Nanobody design against a GlcG/HbpS family heme-binding protein

The target was a GlcG/HbpS family heme-binding protein from Pseudomonadota, and the site was a mostly helical patch on its surface.

Target sequence: MTLELASQLASQAIATCTAAGFNVSVVVDDRAGQERVASRSDMAGPHTLVAAREKAYTSASSRVSTQALGERSRAPGGPAYLTYIPGFLLLGGGVPVNAGGEVIGAIGVAGAPSGLQDERCALTAIELLKDKISPGNSH

Starting nanobody (VHH) sequence: QVQLVESGGGLVQAGGSLRLSCAASGIIEEFLVVAWYRQDPGKQRALVARIVSLPVIQYDDSVKGRFTISRDNAKNTVHLQMNSLKPEDTAVYYCNARPDVQGDDYWGQGTQVTVSS

Structure prediction before any mutation:
């Protein structure tokens, strides 16, 4: 996860959410859960930046979406203790970024009316930039 | 498992119009990508038009202004409106859907579009 790619992902996710009428913060982490970019759109609520950081960190650490992880943690017999890990947030809007089947980092989005809408901004940004994430993997 | 079924292909004269439809067995609104591809004999499938999630709509340059992709969530269908058809638009057209960035693609059976001069 380079700074250039992280910046493009964050910008695209904000643009996608803004076009849908959502004011969000976006954070992009590398594979080690270390922050490359943090961006807060002008009208995004003050809580959204911290939430985006936690979603990115959670998804980088778990290598799954925060939506899926949240569903697993609430399921009978699931890992309910994940909510106690410092810096974790099990709300939708955090997704891993894969290059050639390898997780290279994660993106977290917060500020849409739901975690699913936050996640869709992130997934759309990844899809639109997939050729930059995985050159020659455009098929 | 999702099934996709195309309809609306056929033979049309140059300058004419066709509307392709794709019915899905899953909830089409939940897919990250829905698209139309074309395949020429002996070639790989090529993107014609796609809708990405929060609707970002993209077209191949050769069809911009002539083709329109749309999604009807109530009917659970995807459409390709093909106007001002040219003989070079002749191909088999495939409906495509992908649920996630890393998910497998689902394909319809294909529908033939033939544009006569």
């Amino acid at each position: 996860m380079t700074l250039e790619l992280a910046s493009q992902l964050a910008s695209q996710a904000i643009a996608t959410c803004t076009a849908a009428g959502f004011n969000v913060s976006v954070v992009v982490d590398d594979r080690a859960g270390q922050e490359r970019v943090a961006s807060r759109s002008d009208m995004a609520g003050p809580h959204t930046l911290v939430a985006a950081r936690e979603k990115a960190y959670t998804s980088a650490s778990s290598r799954v979406s925060t939506q899926a992880l949240g569903e697993r943690s609430r399921a009978p017999g699931g890992p309910a203790y994940l909510t106690y890990i410092p810096g974790f947030l099990l709300l939708g809007g955090g997704v891993p970024v894969n290059a050639g089947g390898e997780v290279i980092g994660a993106i977290g989005v917060a500020g849409a009316p739901s975690g699913l809408q936050d996640e869709r901004c992130a997934l759309t940004a990844i899809e639109l930039l997939k050729d930059k994430i995985s050159p020659g993997n455009s098929h | 498992q999702v099934q996709l079924v195309e309809s609306g292909g056929g033979l049309v004269q140059a300058g004419g119009s066709l509307r392709l439809s794709c019915a899905a067995s899953g909830i089409i609104e939940e897919f990250l990508v829905v698209a139309w591809y074309r395949q020429d004999p002996g070639k790989q499938r090529a993107l014609v038009a796609r809708i990405v999630s929060l609707p970002v709509i993209q077209y191949d340059d050769s069809v911009k202004g002539r083709f329109t992709i749309s999604r009807d969530n109530a009917k659970n269908t995807v459409h390709l409106q093909m106007n001002s058809l040219k003989p070079e638009d002749t191909a088999v057209y495939y409906c495509n859907a992908r649920p996630d960035v890393q998910g497998d693609d689902y394909w319809g059976q294909g529908t033939q579009v033939t544009v006569s001069s």

Numbering is sequential along each chain and follows no antibody scheme. The site centred on the target helix bearing Arg120, Leu123, Thr124, Ile126, Glu127, Leu128 and Lys130, with Ala20 on another helix and Asn98 on a strand. All structures and outcomes were computed, and none was checked by experiment.

Trial 1 made Gln102Asp in the binder's CDR3, where the glutamine had rested against target Asn98. The variant was superior to the starting design by the score and became the running best. Asp102 formed a hydrogen bond to Asn98, suggesting that the shorter carboxylate was better placed to engage that residue.

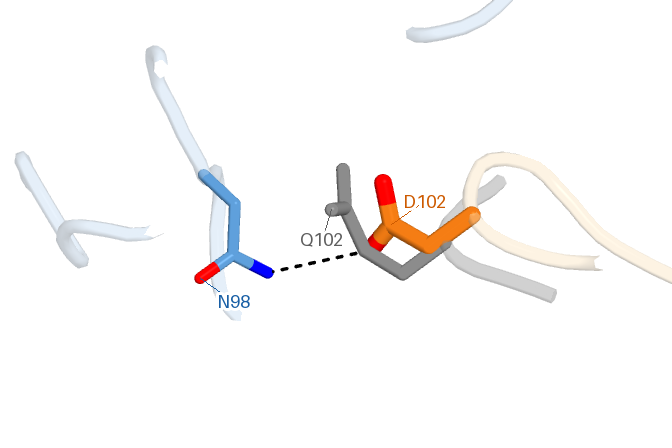
Gln102Asp beside target Asn98, with the old side chain in gray, the new one in orange and the target in blue. In every panel, a dashed line is a polar contact in that particular model; some don't hold up in repeat predictions, and the text doesn't count them.

Trial 2 tested Arg98Tyr in CDR3. The binder's arginine had formed a salt bridge with target Glu127 while lying near the similarly charged Lys130. By the score, the result was far inferior to the running best. No reliable binding pose emerged, probably because a neutral ring could not replace the charge pairing.

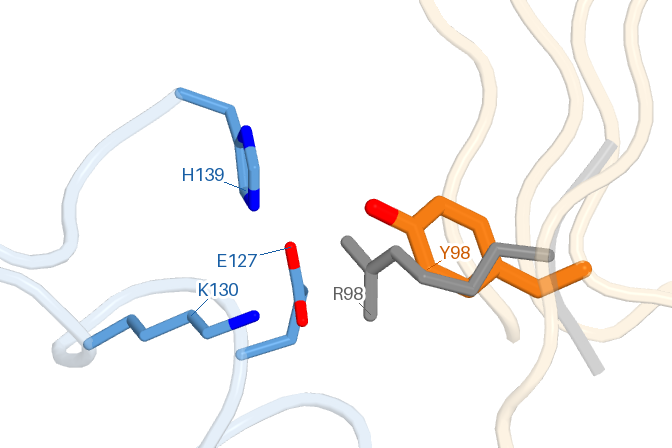
Arg98Tyr laid onto the earlier design's pose, with target Glu127, Lys130 and His139.

In trial 3, Asp102Ser replaced the aspartate that hydrogen-bonded to target Asn98. It scored as inferior and was dropped. Serine made no lasting contact, and the backbone hydrogen bond between binder Val101 and target Lys130 also disappeared. Serine may have been too short to hold this end of CDR3 in place.

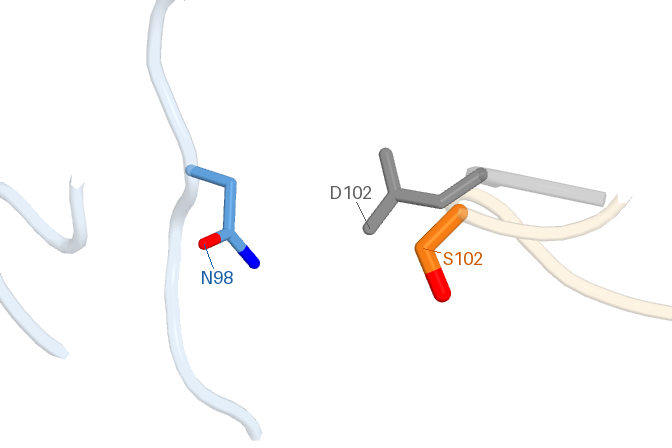
Asp102Ser with target Asn98.

Trial 4 combined Glu29Arg + Asp105Leu, in CDR1 and CDR3. The two acidic residues had only grazed target Arg120 and His139, respectively. The pair proved far inferior by the score. Neither new residue held a contact, binder Leu32 left target Glu127, and binder Asp102 lost its hydrogen bond to target Asn98. The shift toward positive charge may have disturbed the docking, though neither replacement was tested alone.

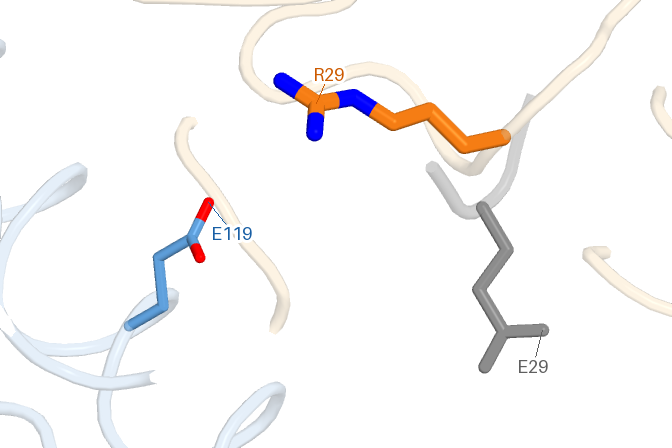
Glu29Arg with target Glu119, the old binder laid onto the new pose.

Trial 5 introduced Leu32Trp + Val33Arg in CDR1, where Leu32 had lain against target Leu123 and Glu127, and Val33 against Glu127. The score rated this variant far inferior. It could not be placed on the target with confidence, perhaps because one or both larger side chains crowded the helix.

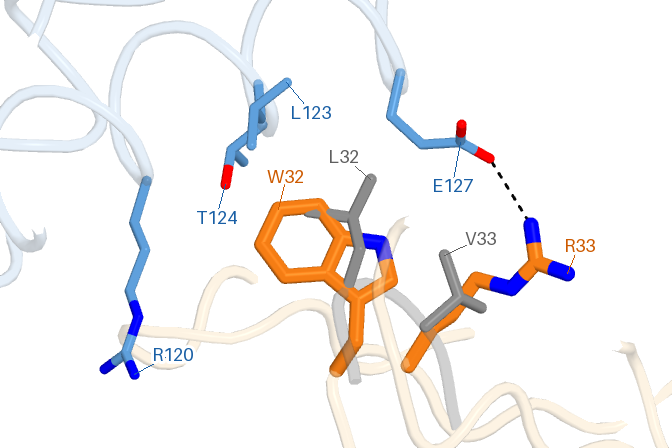
Leu32Trp + Val33Arg with target Arg120, Leu123, Thr124 and Glu127.

Trial 6 made Glu30Arg at a CDR1 position that had a backbone hydrogen bond to target Arg120. The score was essentially unchanged, and the running best stayed. Arg30 only brushed Arg120, while binder Ser53 gained a backbone hydrogen bond to target Thr124 and binder Leu54 settled against Arg120. These gains may have offset the loss.

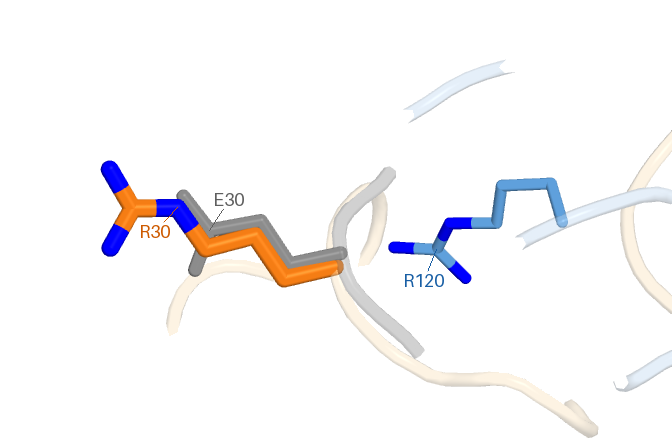
Glu30Arg with target Arg120.

Trial 7 paired Glu30Lys + Val101Ile. Glu30 had its backbone bond to target Arg120, while Val101 in CDR3 touched target Leu123, Ile126 and Glu127 and had a backbone bond to Lys130. Superior by the score, the pair was carried forward. Both positions kept their contacts. Binder Leu54 gained packing against target Thr16, Arg120 and Cys121, and binder Leu32 lost contact with target Glu127. Isoleucine's extra carbon may have filled the hydrophobic patch better, but the gain could not be assigned to either replacement.

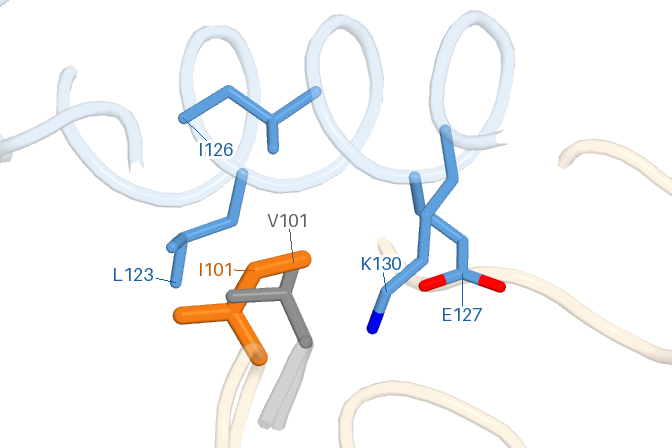
Val101Ile with target Leu123, Ile126, Glu127 and Lys130.

Trial 8 made Leu54Tyr + Asp102Asn. Leu54 in CDR2 had contacted target Thr16, Arg120 and Cys121, and Asp102 had met target Asn98 through both packing and a hydrogen bond. This combination was inferior by the score. Tyr54 reached target Phe22, Gln117, Arg120 and Cys121, and binder Val52 picked up target Leu128, but Asn102 scarcely met Asn98. Losing the aspartate was a plausible cause, as in trial 3, although the tyrosine's share was unknown.

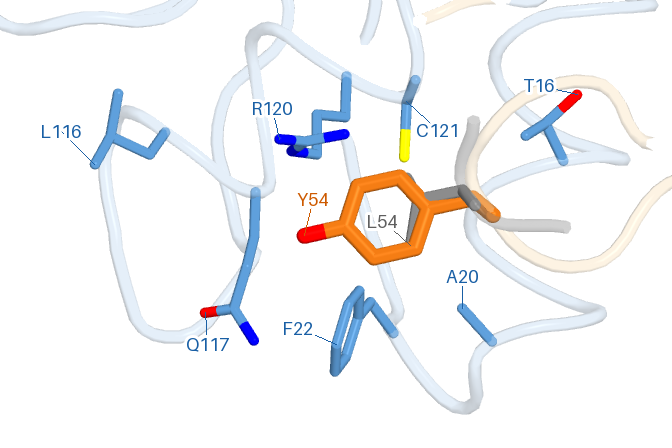
Leu54Tyr with target Thr16, Phe22, Gln117, Arg120 and Cys121 among the residues drawn.

In trial 9, Arg50Asn + Arg98Lys replaced the CDR2 and CDR3 arginines that each formed a salt bridge with target Glu127. The design came out far inferior by the score and had no dependable pose. A lysine at position 98 apparently could not stand in for two guanidinium groups, though the effects of the two replacements were not separated.

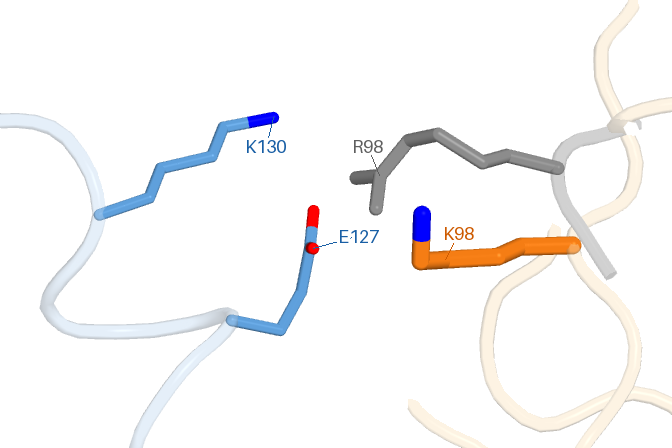
Arg98Lys with target Glu127 and Lys130.

Trial 10 tested Glu29Tyr, where the glutamate had made only glancing contact with target Arg120. By the score it was inferior. Tyrosine was just as peripheral, while binder Leu54 lost its packing against target Thr16 and binder Asp102 its packing against target Asn98. This suggested an indirect effect on how the nanobody sat.

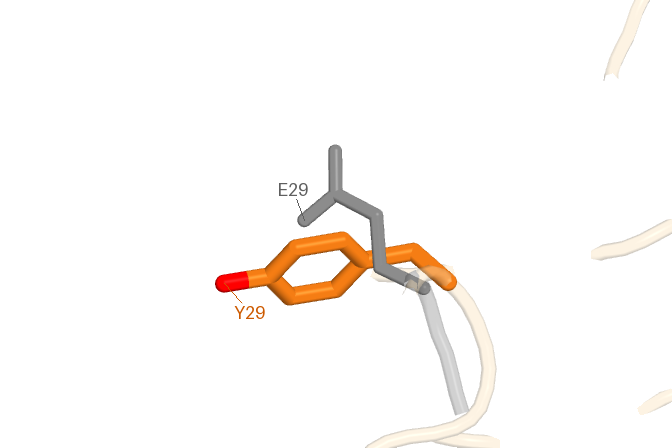
Glu29Tyr, with no target residue close enough to draw.

Trial 11 made Phe31His in CDR1, at another residue that just skimmed target Arg120. The variant scored as far inferior. His31 had no stable target contact, a change too small to explain the result. The phenylalanine may have supported the shape of the loop.

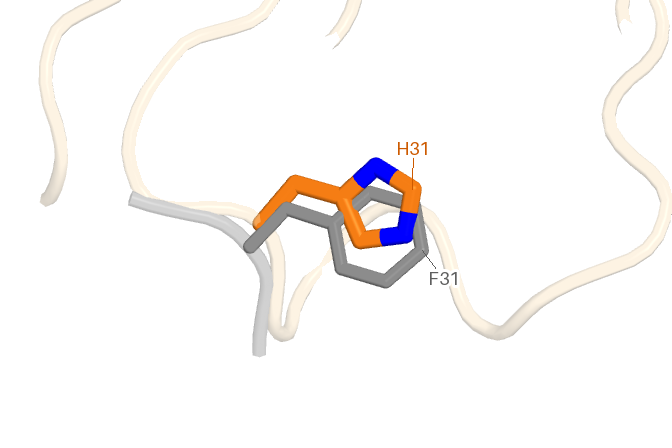
Phe31His, with no target residue near enough to show.

Trial 12 tried Val33Leu, at the valine lying against target Glu127. The outcome was far inferior by the score. Leucine still touched Glu127, but binder Arg50 now lay near the positive charge of target Lys130, and binder Ile101 lost its backbone bond to that lysine. The added bulk probably displaced its neighbours.

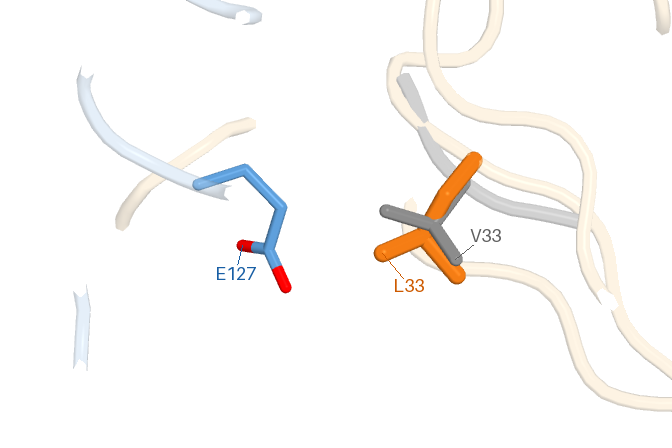
Val33Leu with target Glu127.

In trial 13, Ile101Tyr replaced the residue that covered target Leu123, Ile126 and Glu127 and had a backbone bond to Lys130. The score marked it far inferior to the running best. Tyrosine kept Leu123 and Ile126 and hydrogen-bonded to the backbone of target Asn98, but gave up Glu127 and Lys130. The ring was likely too long to sit as valine and isoleucine had.

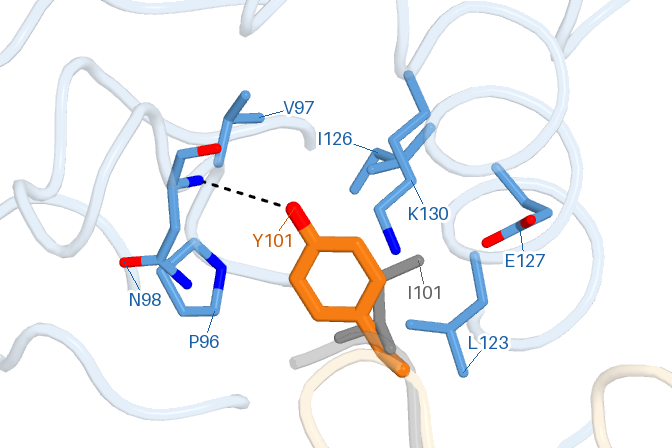
Ile101Tyr with nearby target residues including Asn98, Leu123, Ile126, Glu127 and Lys130.

Trial 14 made Ser53Gly in CDR2, where the serine had a backbone hydrogen bond to target Thr124. The variant was superior by the score and became the running best. Gly53 made a backbone bond to target Arg120, and binder Leu54 took over the bond to Thr124 while leaving target Cys121. Binder Val52 gained contact with target Leu128. Glycine's flexibility probably let the loop settle along the helix, outweighing the approach of binder framework Arg71 to the like-charged Arg120.

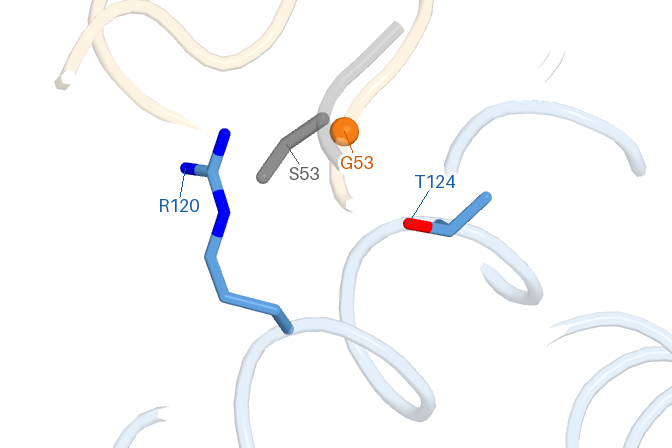
Ser53Gly with target Arg120 and Thr124.

Trial 15 tested Leu54Phe. The leucine had rested against target Ala20, Phe22 and Arg120, with a backbone bond to Thr124. The two designs were about level by the score, so leucine stayed. Phenylalanine added target Thr16, Gln117 and Cys121, and binder Glu29 gained a backbone bond to Arg120. However, Thr124 lost both its bond to position 54 and its contact with binder Val56, which may have cancelled the gains.

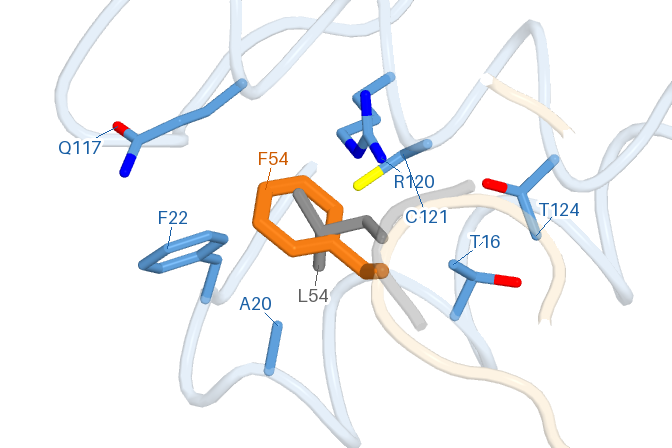
Leu54Phe with target Thr16, Ala20, Phe22, Gln117, Arg120, Cys121 and Thr124.

The best design overall came from trial 14 and carried Glu30Lys + Ser53Gly + Val101Ile + Gln102Asp. It was far superior to the start by the score, and its interface was predicted with confidence.

Final sequence: QVQLVESGGGLVQAGGSLRLSCAASGIIEKFLVVAWYRQDPGKQRALVARIVGLPVIQYDDSVKGRFTISRDNAKNTVHLQMNSLKPEDTAVYYCNARPDIDGDDYWGQGTQVTVSS

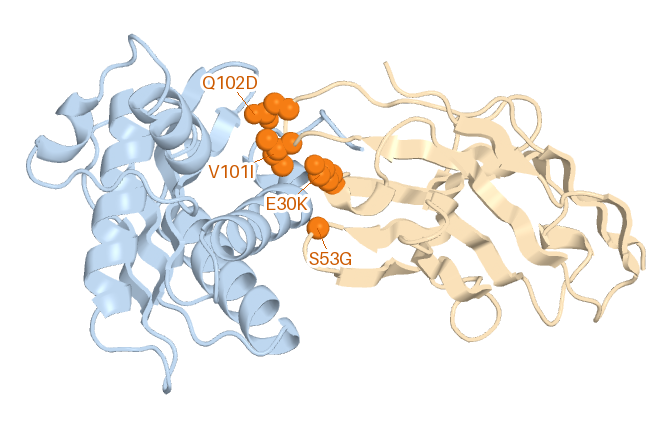
The final complex, with the target in pale blue, the binder in pale orange and the side chains that differ from the start as orange spheres.

Against this target, the predictions favored a binder with Arg50 and Arg98 both paired with target Glu127. Around them, aliphatic side chains at binder positions 32, 33, 52, 56 and 101 covered the helix from target Leu123 to Leu128. Aspartate was preferred at binder position 102, where it ended up against target Asn98 and in a salt bridge with Lys130. Glycine suited position 53, and position 54 accepted leucine or phenylalanine. Backbone hydrogen bonds tied binder positions 30, 31 and 53 to target Arg120, 54 to Thr124 and 101 to Lys130. The predictions disfavored breaking up the arginine pair, enlarging binder Val33, putting tyrosine at 101, and the replacements tried at Glu29 and Phe31, even though those two residues had hardly touched the target.